# Reworking a nanobody against a PRC-barrel protein, swap by swap

The target is a PRC-barrel domain-containing protein from Bacillota, possibly just one domain of it. The binder is a nanobody. Both are numbered sequentially along the chains shown here.

Target sequence: MRTSQELTGLPVIELCRGRKVGEVSGVLCDATDKKVYALLVHTGHLFRQKGYIRWSDIYSLGADAVTVQHLSAVKELTAATPAPSDSYLQKQVMTTSGQLLGRVEDITLDPKTGRIIGCVLTDGLMGDLLHGRSIIPLVDNAIINDEHMIVPDEPRGSEHDKKFTVPKLL

Starting nanobody: QVQLVESGGGLVQAGGSLRLSCAASGIILDFFRLAWYRQDPGKQRALVARISPGDSITYDDSVKGRFTISRDNAKNTVHLQMNSLKPEDTAVYYCNAYQGSFNLDYWGQGTQVTVSS

Structure prediction before any mutation:
């Protein structure tokens, strides 16, 4: 399990010559399939160009680097074809009954498949220092729009989700 | 200008094959949900096959095992390989590219597929 923040700043290494060709700057998520489908990267001269790598073009998502087989896996973005916004970050999460759970600070993903396992919630810097951050599982019937993520009041609690934790409200 | 251009339709005998292609200009298909729809006269367009930006694929039950959707990101195209064609597959087929973050929904003009008995 990895977070998108753990991926940010990782070097991108192409394997033909073992050269660093960029750095991860973010992720793109498909809210319908609940998967990361691309990494955003800084690339080109002095890594000032915006680019992306499709998940299917990643050779390995390692602890210390992302690898690709060829430089051609790193594609450039232009002003005419900007990347869409991330589907999950900064959305407010509430239950179907209207209980606010927090805001998505990060996502957790399976590094082998890119499947989004859960969302890391925050209720502010001081709350995070006192209680830590909560991870909620991303359930199949979560509703996601531009501003909100709506989850069931009653988490499933299945073995596939493992430890489901809801933040303690004070 | 955004343009989706279908090709590969035509007349084929039952049991034959066709490969539909859809080429895009003005957008990068990598960020889009791509689909093929069909339309019979007097009916609404119906989903035939869909491939998500994350490469998850959905088929209508009537075409599973016979049709294959694929994307070619290098050529900025999406394809529908249609095998074991039946007369009931006769329709106009439309390419669709959808992206919710910018509320973008693009359609081609359609290509006729006719399957004779």
């Amino acid at each position: 399990m990895r977070t998108s923040q753990e991926l940010t700043g990782l070097p991108v290494i192409e394997l033909c010559r073992g050269r660093k060709v960029g750095e991860v700057s973010g992720v793109l998520c498909d809210a319908t399939d609940k998967k990361v489908y691309a990494l955003l990267v800084h690339t080109g001269h002095l890594f000032r160009q915006k680019g992306y790598i499709r998940w299917s073009d990643i050779y390995s998502l390692g602890a210390d680097a992302v690898t690709v087989q060829h430089l051609s896996a790193v594609k450039e973005l232009t002003a005419a074809t900007p990347a869409p916004s991330d589907s999950y970050l900064q959305k407010q999460v509430m239950t179907t009954s209207g209980q606010l759970l927090g805001r998505v600070e990060d996502i957790t993903l399976d590094p082998k498949t890119g499947r989004i396992i859960g969302c890391v919630l925050t209720d502010g810097l001081m709350g995070d220092l006192l209680h830590g951050r909560s991870i909620i599982p991303l359930v199949d019937n979560a509703i996601i729009n531009d501003e909100h993520m709506i989850v069931p009041d009653e988490p499933r609690g299945s073995e596939h989700d493992k430890k489901f934790t809801v933040p303690k409200l004070l | 200008q955004v343009q989706l251009v279908e090709s590969g339709g035509g007349l084929v005998q039952a049991g034959g094959s066709l490969r539909l292609s859809c080429a895009a200009s003005g957008i990068i298909l990598d960020f889009f949900r791509l689909a093929w729809y069909r339309q019979d006269p007097g009916k609404q367009r119906a989903l035939v096959a869909r491939i998500s930006p994350g490469d998850s694929i959905t088929y209508d039950d009537s075409v599973k095992g016979r049709f294959t959707i694929s994307r070619d990101n290098a050529k900025n195209t999406v394809h529908l390989q249609m095998n074991s064609l039946k007369p009931e597959d006769t329709a106009v087929y439309y390419c669709n590219a959808y992206q919710g973050s910018f509320n973008l929904d693009y359609w081609g003009q359609g290509t006729q597929v006719t399957v004779s008995s």

The site on the target mixes two characters. Its strands carry charged residues (Asp30, Lys35, Arg54, Lys75, Glu76) beside greasy or aromatic ones (Leu28, Tyr37, Tyr52, Leu77). Nearby loops add Asp33 and a small, proline-rich stretch from Ala80 to Ser85.

In the starting nanobody, Phe31 in CDR1 sits among target Leu28, Tyr37, Tyr52, Leu77 and Pro84. Binder Asp30 pairs with target Lys75 and hydrogen-bonds to target Tyr52. CDR2 works around target Asp30, Asp33 and Arg54, while CDR3 covers the proline-rich loop.

All structures and binding outcomes here are computed; none is a laboratory measurement.

## Proline for Gly100, methionine for Phe102

One would expect the candidate with proline in place of Gly100 and methionine in place of Phe102, both in CDR3, to bind the target more tightly than the parent. It becomes the new parent.

Phe102 rests on target Pro82, Ala83 and Pro84; Met102 keeps the two prolines. Position 100 has no steady target contact before or after, and Ser101 loses its contact with Pro84. The contacts don't explain the gain. Proline may stiffen the loop, but the swaps come together, so neither earns the credit alone.

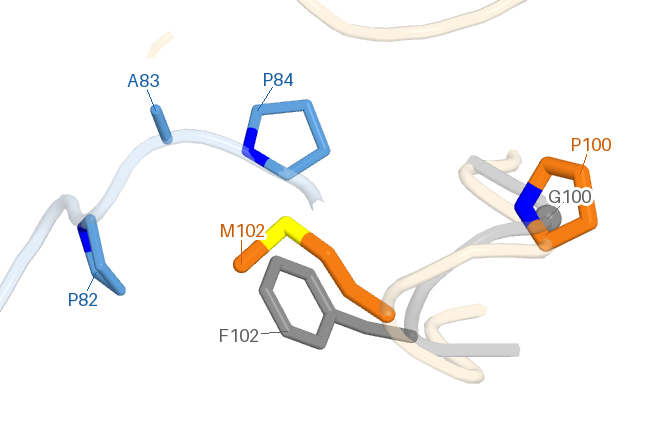
Close-up of methionine for Phe102 and proline for Gly100, with target Pro82, Ala83 and Pro84; old side chains are gray, new ones orange and target residues blue. The close-ups each come from a single predicted structure, whose polar contacts are dashed; only those that persist from model to model count as bonds in the text.

## Leucine for Ile28, tryptophan for Ser56

Note re leucine in place of Ile28 (CDR1) plus tryptophan in place of Ser56 (CDR2): predicted affinity for the target stays about as it is, so the parent is kept.

Leu28 still touches target Thr81 and adds Tyr52. Ser56 gives up a hydrogen bond to target Asp33, and Trp56 only grazes Thr32 and Asp33. Elsewhere, binder Arg33 gains contact with target Asp30 while binder Asp55 loses its salt bridge with target Arg54. Gains and losses plausibly offset each other.

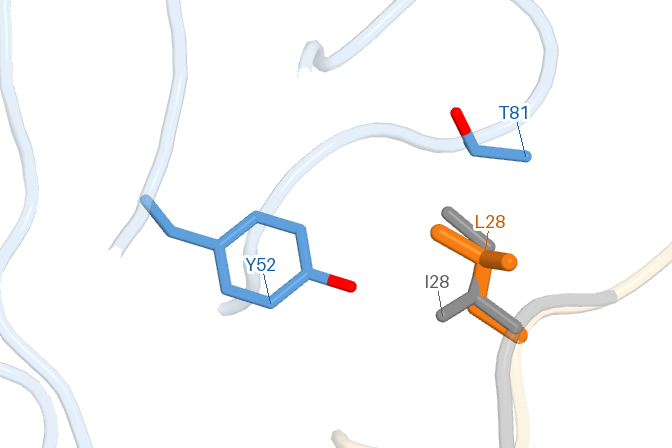
Close-up of leucine for Ile28, with target Tyr52 and Thr81.

## Glutamate for Phe31, tyrosine for Gln99

Binding is modelled for glutamate in place of Phe31 (CDR1) with tyrosine in place of Gln99 (CDR3), and the pair hurts it badly. The parent stays.

Phe31 fills a pocket lined by target Leu28, Tyr37, Tyr52, Leu77, Ala83 and Pro84; Gln99 lies against Pro84. With both swapped, the model can't place either new side chain reliably. A likely reason is that a charged glutamate is a poor replacement for an aromatic ring in greasy surroundings, though the tyrosine's share is unknown.

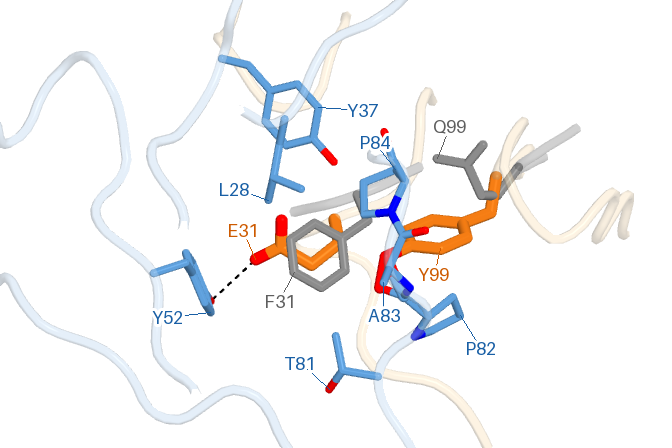
Close-up of glutamate for Phe31 and tyrosine for Gln99, with target Leu28, Tyr37, Tyr52, Thr81, Pro82, Ala83 and Pro84.

## Methionine for Ile28

My guess is that methionine in place of Ile28 in CDR1 leaves predicted binding essentially unchanged. The parent carries on.

Ile28 touches target Thr81, whereas Met28 leans on target Tyr52. Both side chains are hydrophobic and similar in bulk, so trading one neighbor for the other probably costs little.

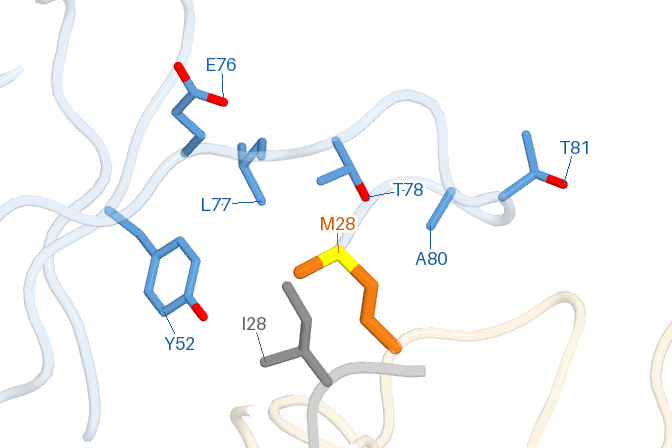
Close-up of methionine for Ile28, with target Tyr52, Glu76, Leu77, Thr78, Ala80 and Thr81.

## Valine for Arg33, aspartate for Pro53

The computed verdict for valine in place of Arg33 (CDR1) and aspartate in place of Pro53 (CDR2): likely far worse than the parent, which remains in place.

Arg33 hydrogen-bonds to target Thr32; Val33 has no steady contact. Asp53 keeps Pro53's contacts with target Asp30 and Tyr37, and its backbone hydrogen bond to Arg54, but now brings a negative charge close to target Asp30 and Asp33. That repulsion is a plausible cause, though losing the arginine may contribute.

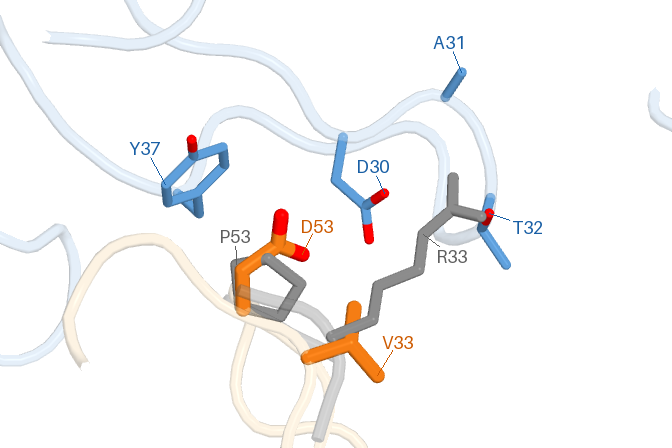
Close-up of aspartate for Pro53 and valine for Arg33, with target Asp30, Ala31, Thr32 and Tyr37.

## Histidine for Pro100

Here histidine in place of Pro100 in CDR3 keeps predicted binding about steady, and the parent is unchanged.

Pro100 makes no steady target contact. His100 reaches out to target Ile144, Asn145 and Asp146, but only glancingly. Such light contact probably adds little, and this position tolerates the change.

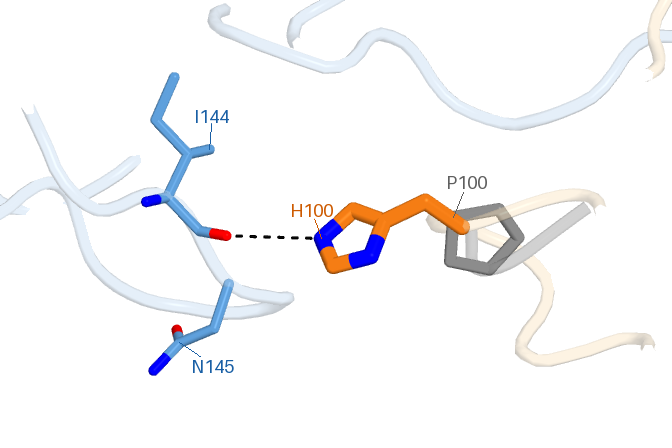
Close-up of histidine for Pro100, with target Ile144 and Asn145.

## Tyrosine for Phe31, arginine for Gly54

One would expect the candidate with tyrosine in place of Phe31 (CDR1) and arginine in place of Gly54 (CDR2) to bind the target much more weakly than the parent. The parent stays.

Phe31 starts in its greasy pocket, and the backbone of Gly54 hydrogen-bonds to target Asp33. Neither replacement gets a dependable position in the model. Arginine is far bulkier than glycine, which may be hard to fit here, but the pair doesn't show which swap does the damage.

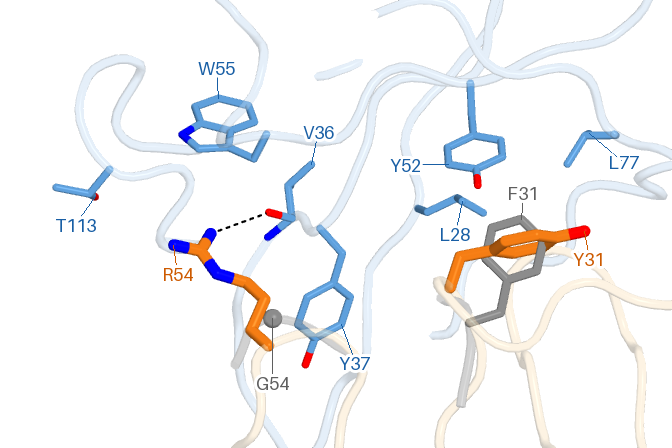
Close-up of tyrosine for Phe31 and arginine for Gly54, with target Leu28, Val36, Tyr37, Tyr52, Trp55, Leu77 and Thr113.

## Tyrosine for Phe31, alanine for Pro53

Note re tyrosine in place of Phe31 (CDR1) with alanine in place of Pro53 (CDR2): this sharply weakens predicted affinity, and the parent is retained.

This time Tyr31 is placed, touching every target residue that Phe31 touched. Ala53 keeps target Tyr37 and the backbone hydrogen bond to Arg54 but loses contact with Asp30. That modest loss hardly accounts for so large a drop. Tyrosine's added polar hydroxyl may sit badly in the pocket, though the pairing leaves this open.

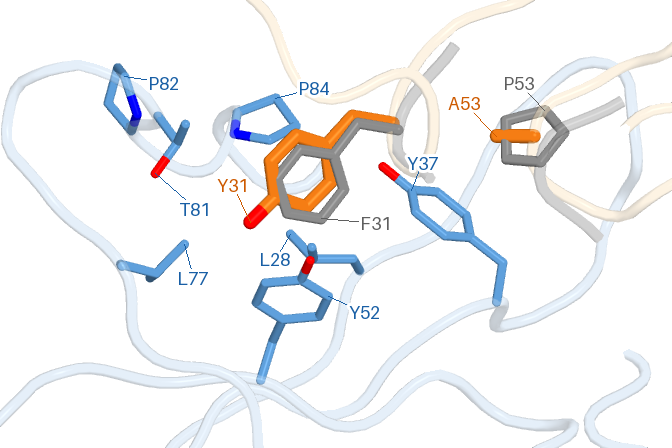
Close-up of tyrosine for Phe31 and alanine for Pro53, with target Leu28, Tyr37, Tyr52, Leu77, Thr81, Pro82 and Pro84.

## Asparagine for Met102

Binding is modelled for asparagine in place of Met102 in CDR3, which neither helps nor hurts noticeably. The parent holds.

Met102 lies against target Pro82 and Pro84. Asn102, shorter and more polar, only brushes Pro84 and Ser85. The thinner contact would suggest a loss, yet none is predicted, so this edge of the interface seems forgiving.

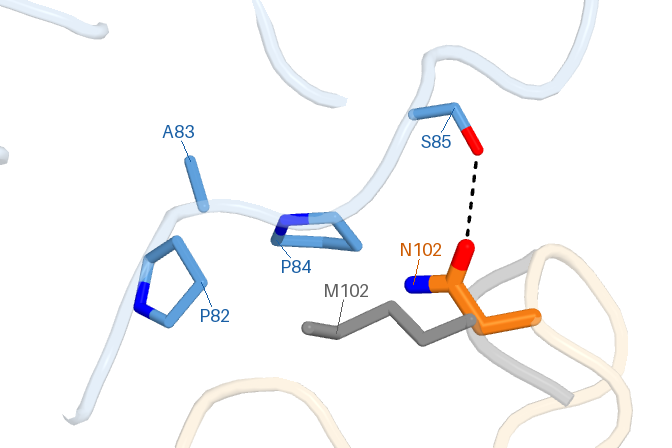
Close-up of asparagine for Met102, with target Pro82, Ala83, Pro84 and Ser85.

## Tyrosine for Arg33

My guess is that tyrosine in place of Arg33 in CDR1 leaves predicted binding about the same. The parent is kept.

Arg33 hydrogen-bonds to target Thr32. Tyr33 does too, and adds a hydrogen bond to target Asp30, while neighboring Pro53 loses its contact with that same aspartate. The new polar contact and the lost packing may roughly cancel.

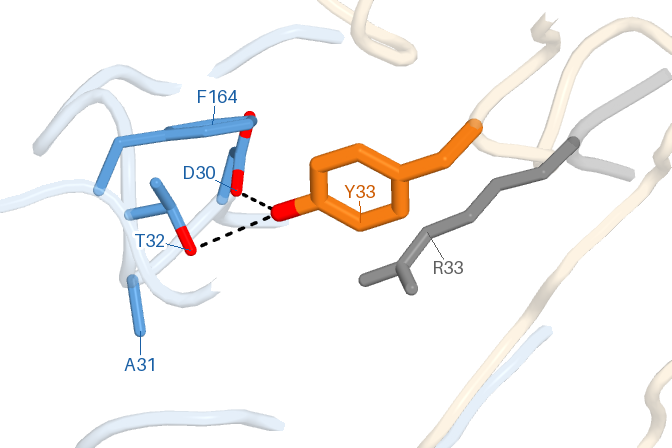
Close-up of tyrosine for Arg33, with target Asp30, Ala31, Thr32 and Phe164.

## Lysine for Gly54, glutamate for Ser56

The computed verdict for lysine in place of Gly54 and glutamate in place of Ser56, both in CDR2: likely far worse than the parent, which stays.

In the parent, Gly54's backbone and Ser56 both hydrogen-bond to target Asp33. After the swaps, neither residue is reliably placed. Glutamate would bring negative charge toward an aspartate, and lysine is much larger than glycine; either could contribute, and nothing here separates them.

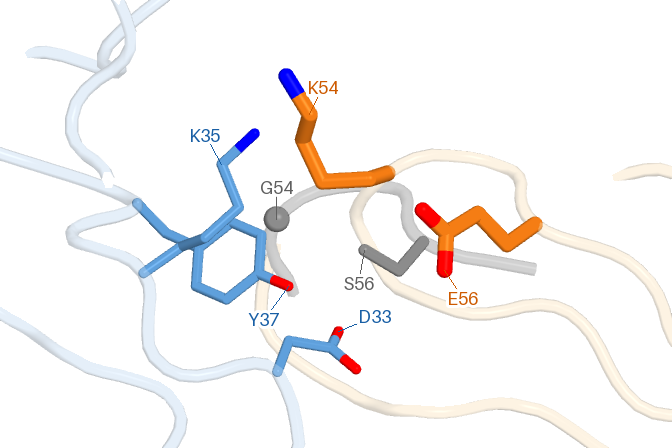
Close-up of lysine for Gly54 and glutamate for Ser56, with target Asp33, Lys35 and Tyr37.

## Tyrosine for Phe32, tyrosine for Met102

Here tyrosine in place of Phe32 (CDR1) and tyrosine in place of Met102 (CDR3) together keep predicted binding about level. The parent is unchanged.

Position 32 has no steady target contact either way. Tyr102 still touches target Pro84 and gains a hydrogen bond to the backbone of Ala83, but gives up Pro82. That looks like an even trade.

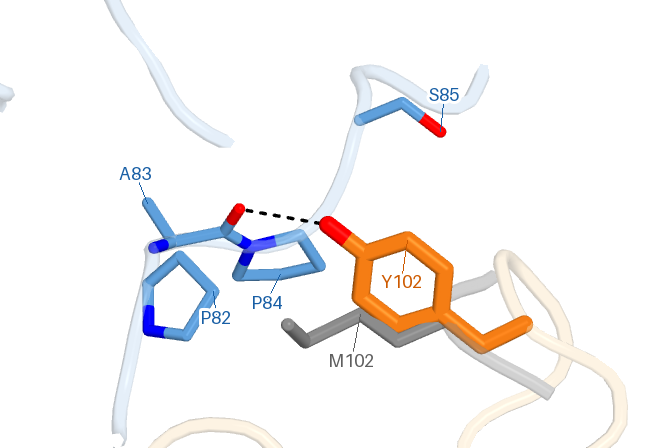
Close-up of tyrosine for Met102, with target Pro82, Ala83, Pro84 and Ser85.

## Asparagine for Asp30, tryptophan for Phe31

One would expect the candidate with asparagine in place of Asp30 and tryptophan in place of Phe31, both in CDR1, to bind the target far more weakly than the parent. The parent remains.

Binder Asp30 hydrogen-bonds to target Tyr52 and lies against Arg54, next to Phe31 in its pocket. Neither new residue is confidently positioned. Asparagine lacks the negative charge that suits nearby target Arg54, and tryptophan is larger than phenylalanine; the blame can't be divided.

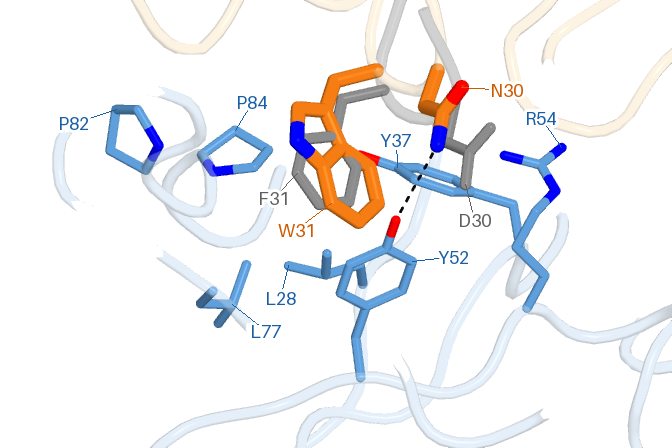
Close-up of tryptophan for Phe31 and asparagine for Asp30, with target Leu28, Tyr37, Tyr52, Arg54, Leu77, Pro82 and Pro84.

## Serine for Gly54

Note re serine in place of Gly54 in CDR2: this improves predicted affinity for the target, and the candidate becomes the new parent.

Gly54 offers only a backbone hydrogen bond to target Asp33. Ser54 hydrogen-bonds to both Asp30 and Asp33 and also touches Lys35. A small polar side chain probably suits this acidic patch, and since the swap is made alone, the predicted gain belongs to it.

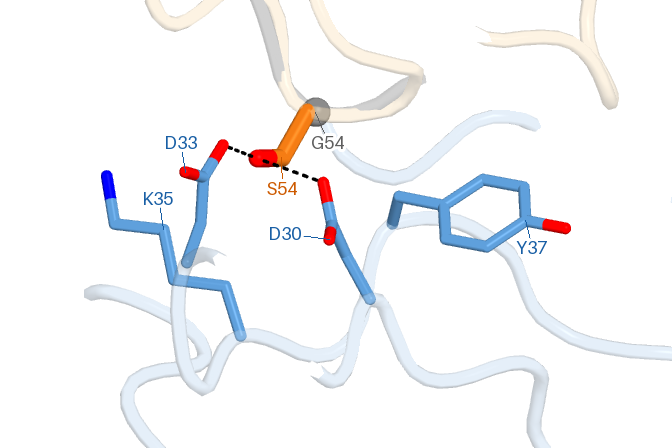
Close-up of serine for Gly54, with target Asp30, Asp33, Lys35 and Tyr37.

## Tryptophan for Phe31, asparagine for Ser54

Binding is modelled for tryptophan in place of Phe31 (CDR1) with asparagine in place of Ser54 (CDR2), and the pair hurts it severely. The parent stands.

Trp31 is placed, touching Thr81 and Pro82 but losing Leu28. Asn54 contacts target Lys35 and Tyr37 and drops both of serine's hydrogen bonds to the aspartates. Binder Asp55 gains one to target Ser56. The lost polar contacts may matter, as may the bulkier ring; the pair doesn't say which dominates.

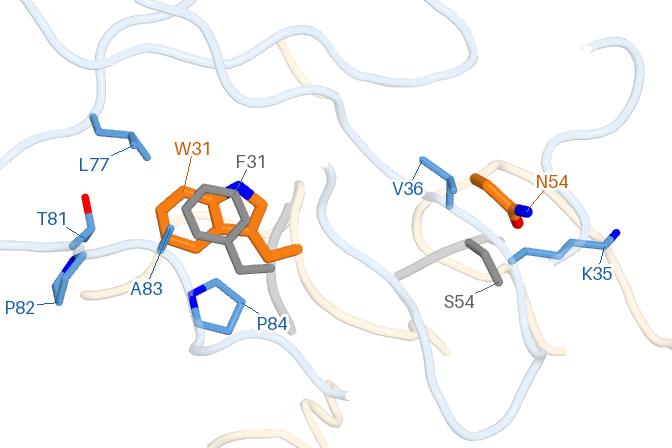
Close-up of tryptophan for Phe31 and asparagine for Ser54, with target Lys35, Val36, Leu77, Thr81, Pro82, Ala83 and Pro84.

## Where the design ends up

The best design overall carries Ser54, Pro100 and Met102, and is predicted to bind better than the starting nanobody.

Final nanobody: QVQLVESGGGLVQAGGSLRLSCAASGIILDFFRLAWYRQDPGKQRALVARISPSDSITYDDSVKGRFTISRDNAKNTVHLQMNSLKPEDTAVYYCNAYQPSMNLDYWGQGTQVTVSS

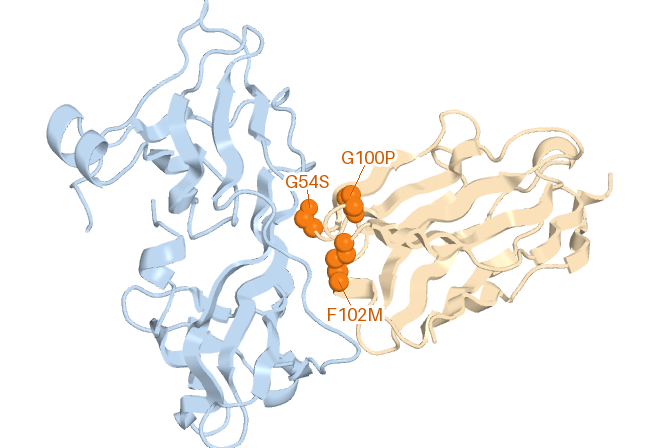
The whole final complex, target pale blue and binder pale orange, with the side chains that differ from the start as orange spheres.

## What this target wants from a binder

The predictions favor phenylalanine at binder position 31, in the pocket formed by target Leu28, Tyr37, Tyr52, Leu77, Ala83 and Pro84. Glutamate, tyrosine and tryptophan all come with large predicted losses, but always beside another swap, so the case is strong rather than closed.

Position 54 favors a small polar serine facing target Asp30 and Asp33. Lysine, arginine and asparagine appear only in losing pairs. Keeping Pro53 looks prudent, as does avoiding extra negative charge near those aspartates. Binder Asp30 suits target Arg54 and Lys75, though its only replacement is tested alongside a change at Phe31.

Other positions look flexible. Position 28 accepts isoleucine or methionine, and leucine in a pair. Position 33 accepts tyrosine, and position 100 histidine. At 102, methionine, asparagine and, in a pair, tyrosine come out about even. Those are reasonable places to vary for other reasons while leaving the Phe31 pocket and the serine at 54 alone.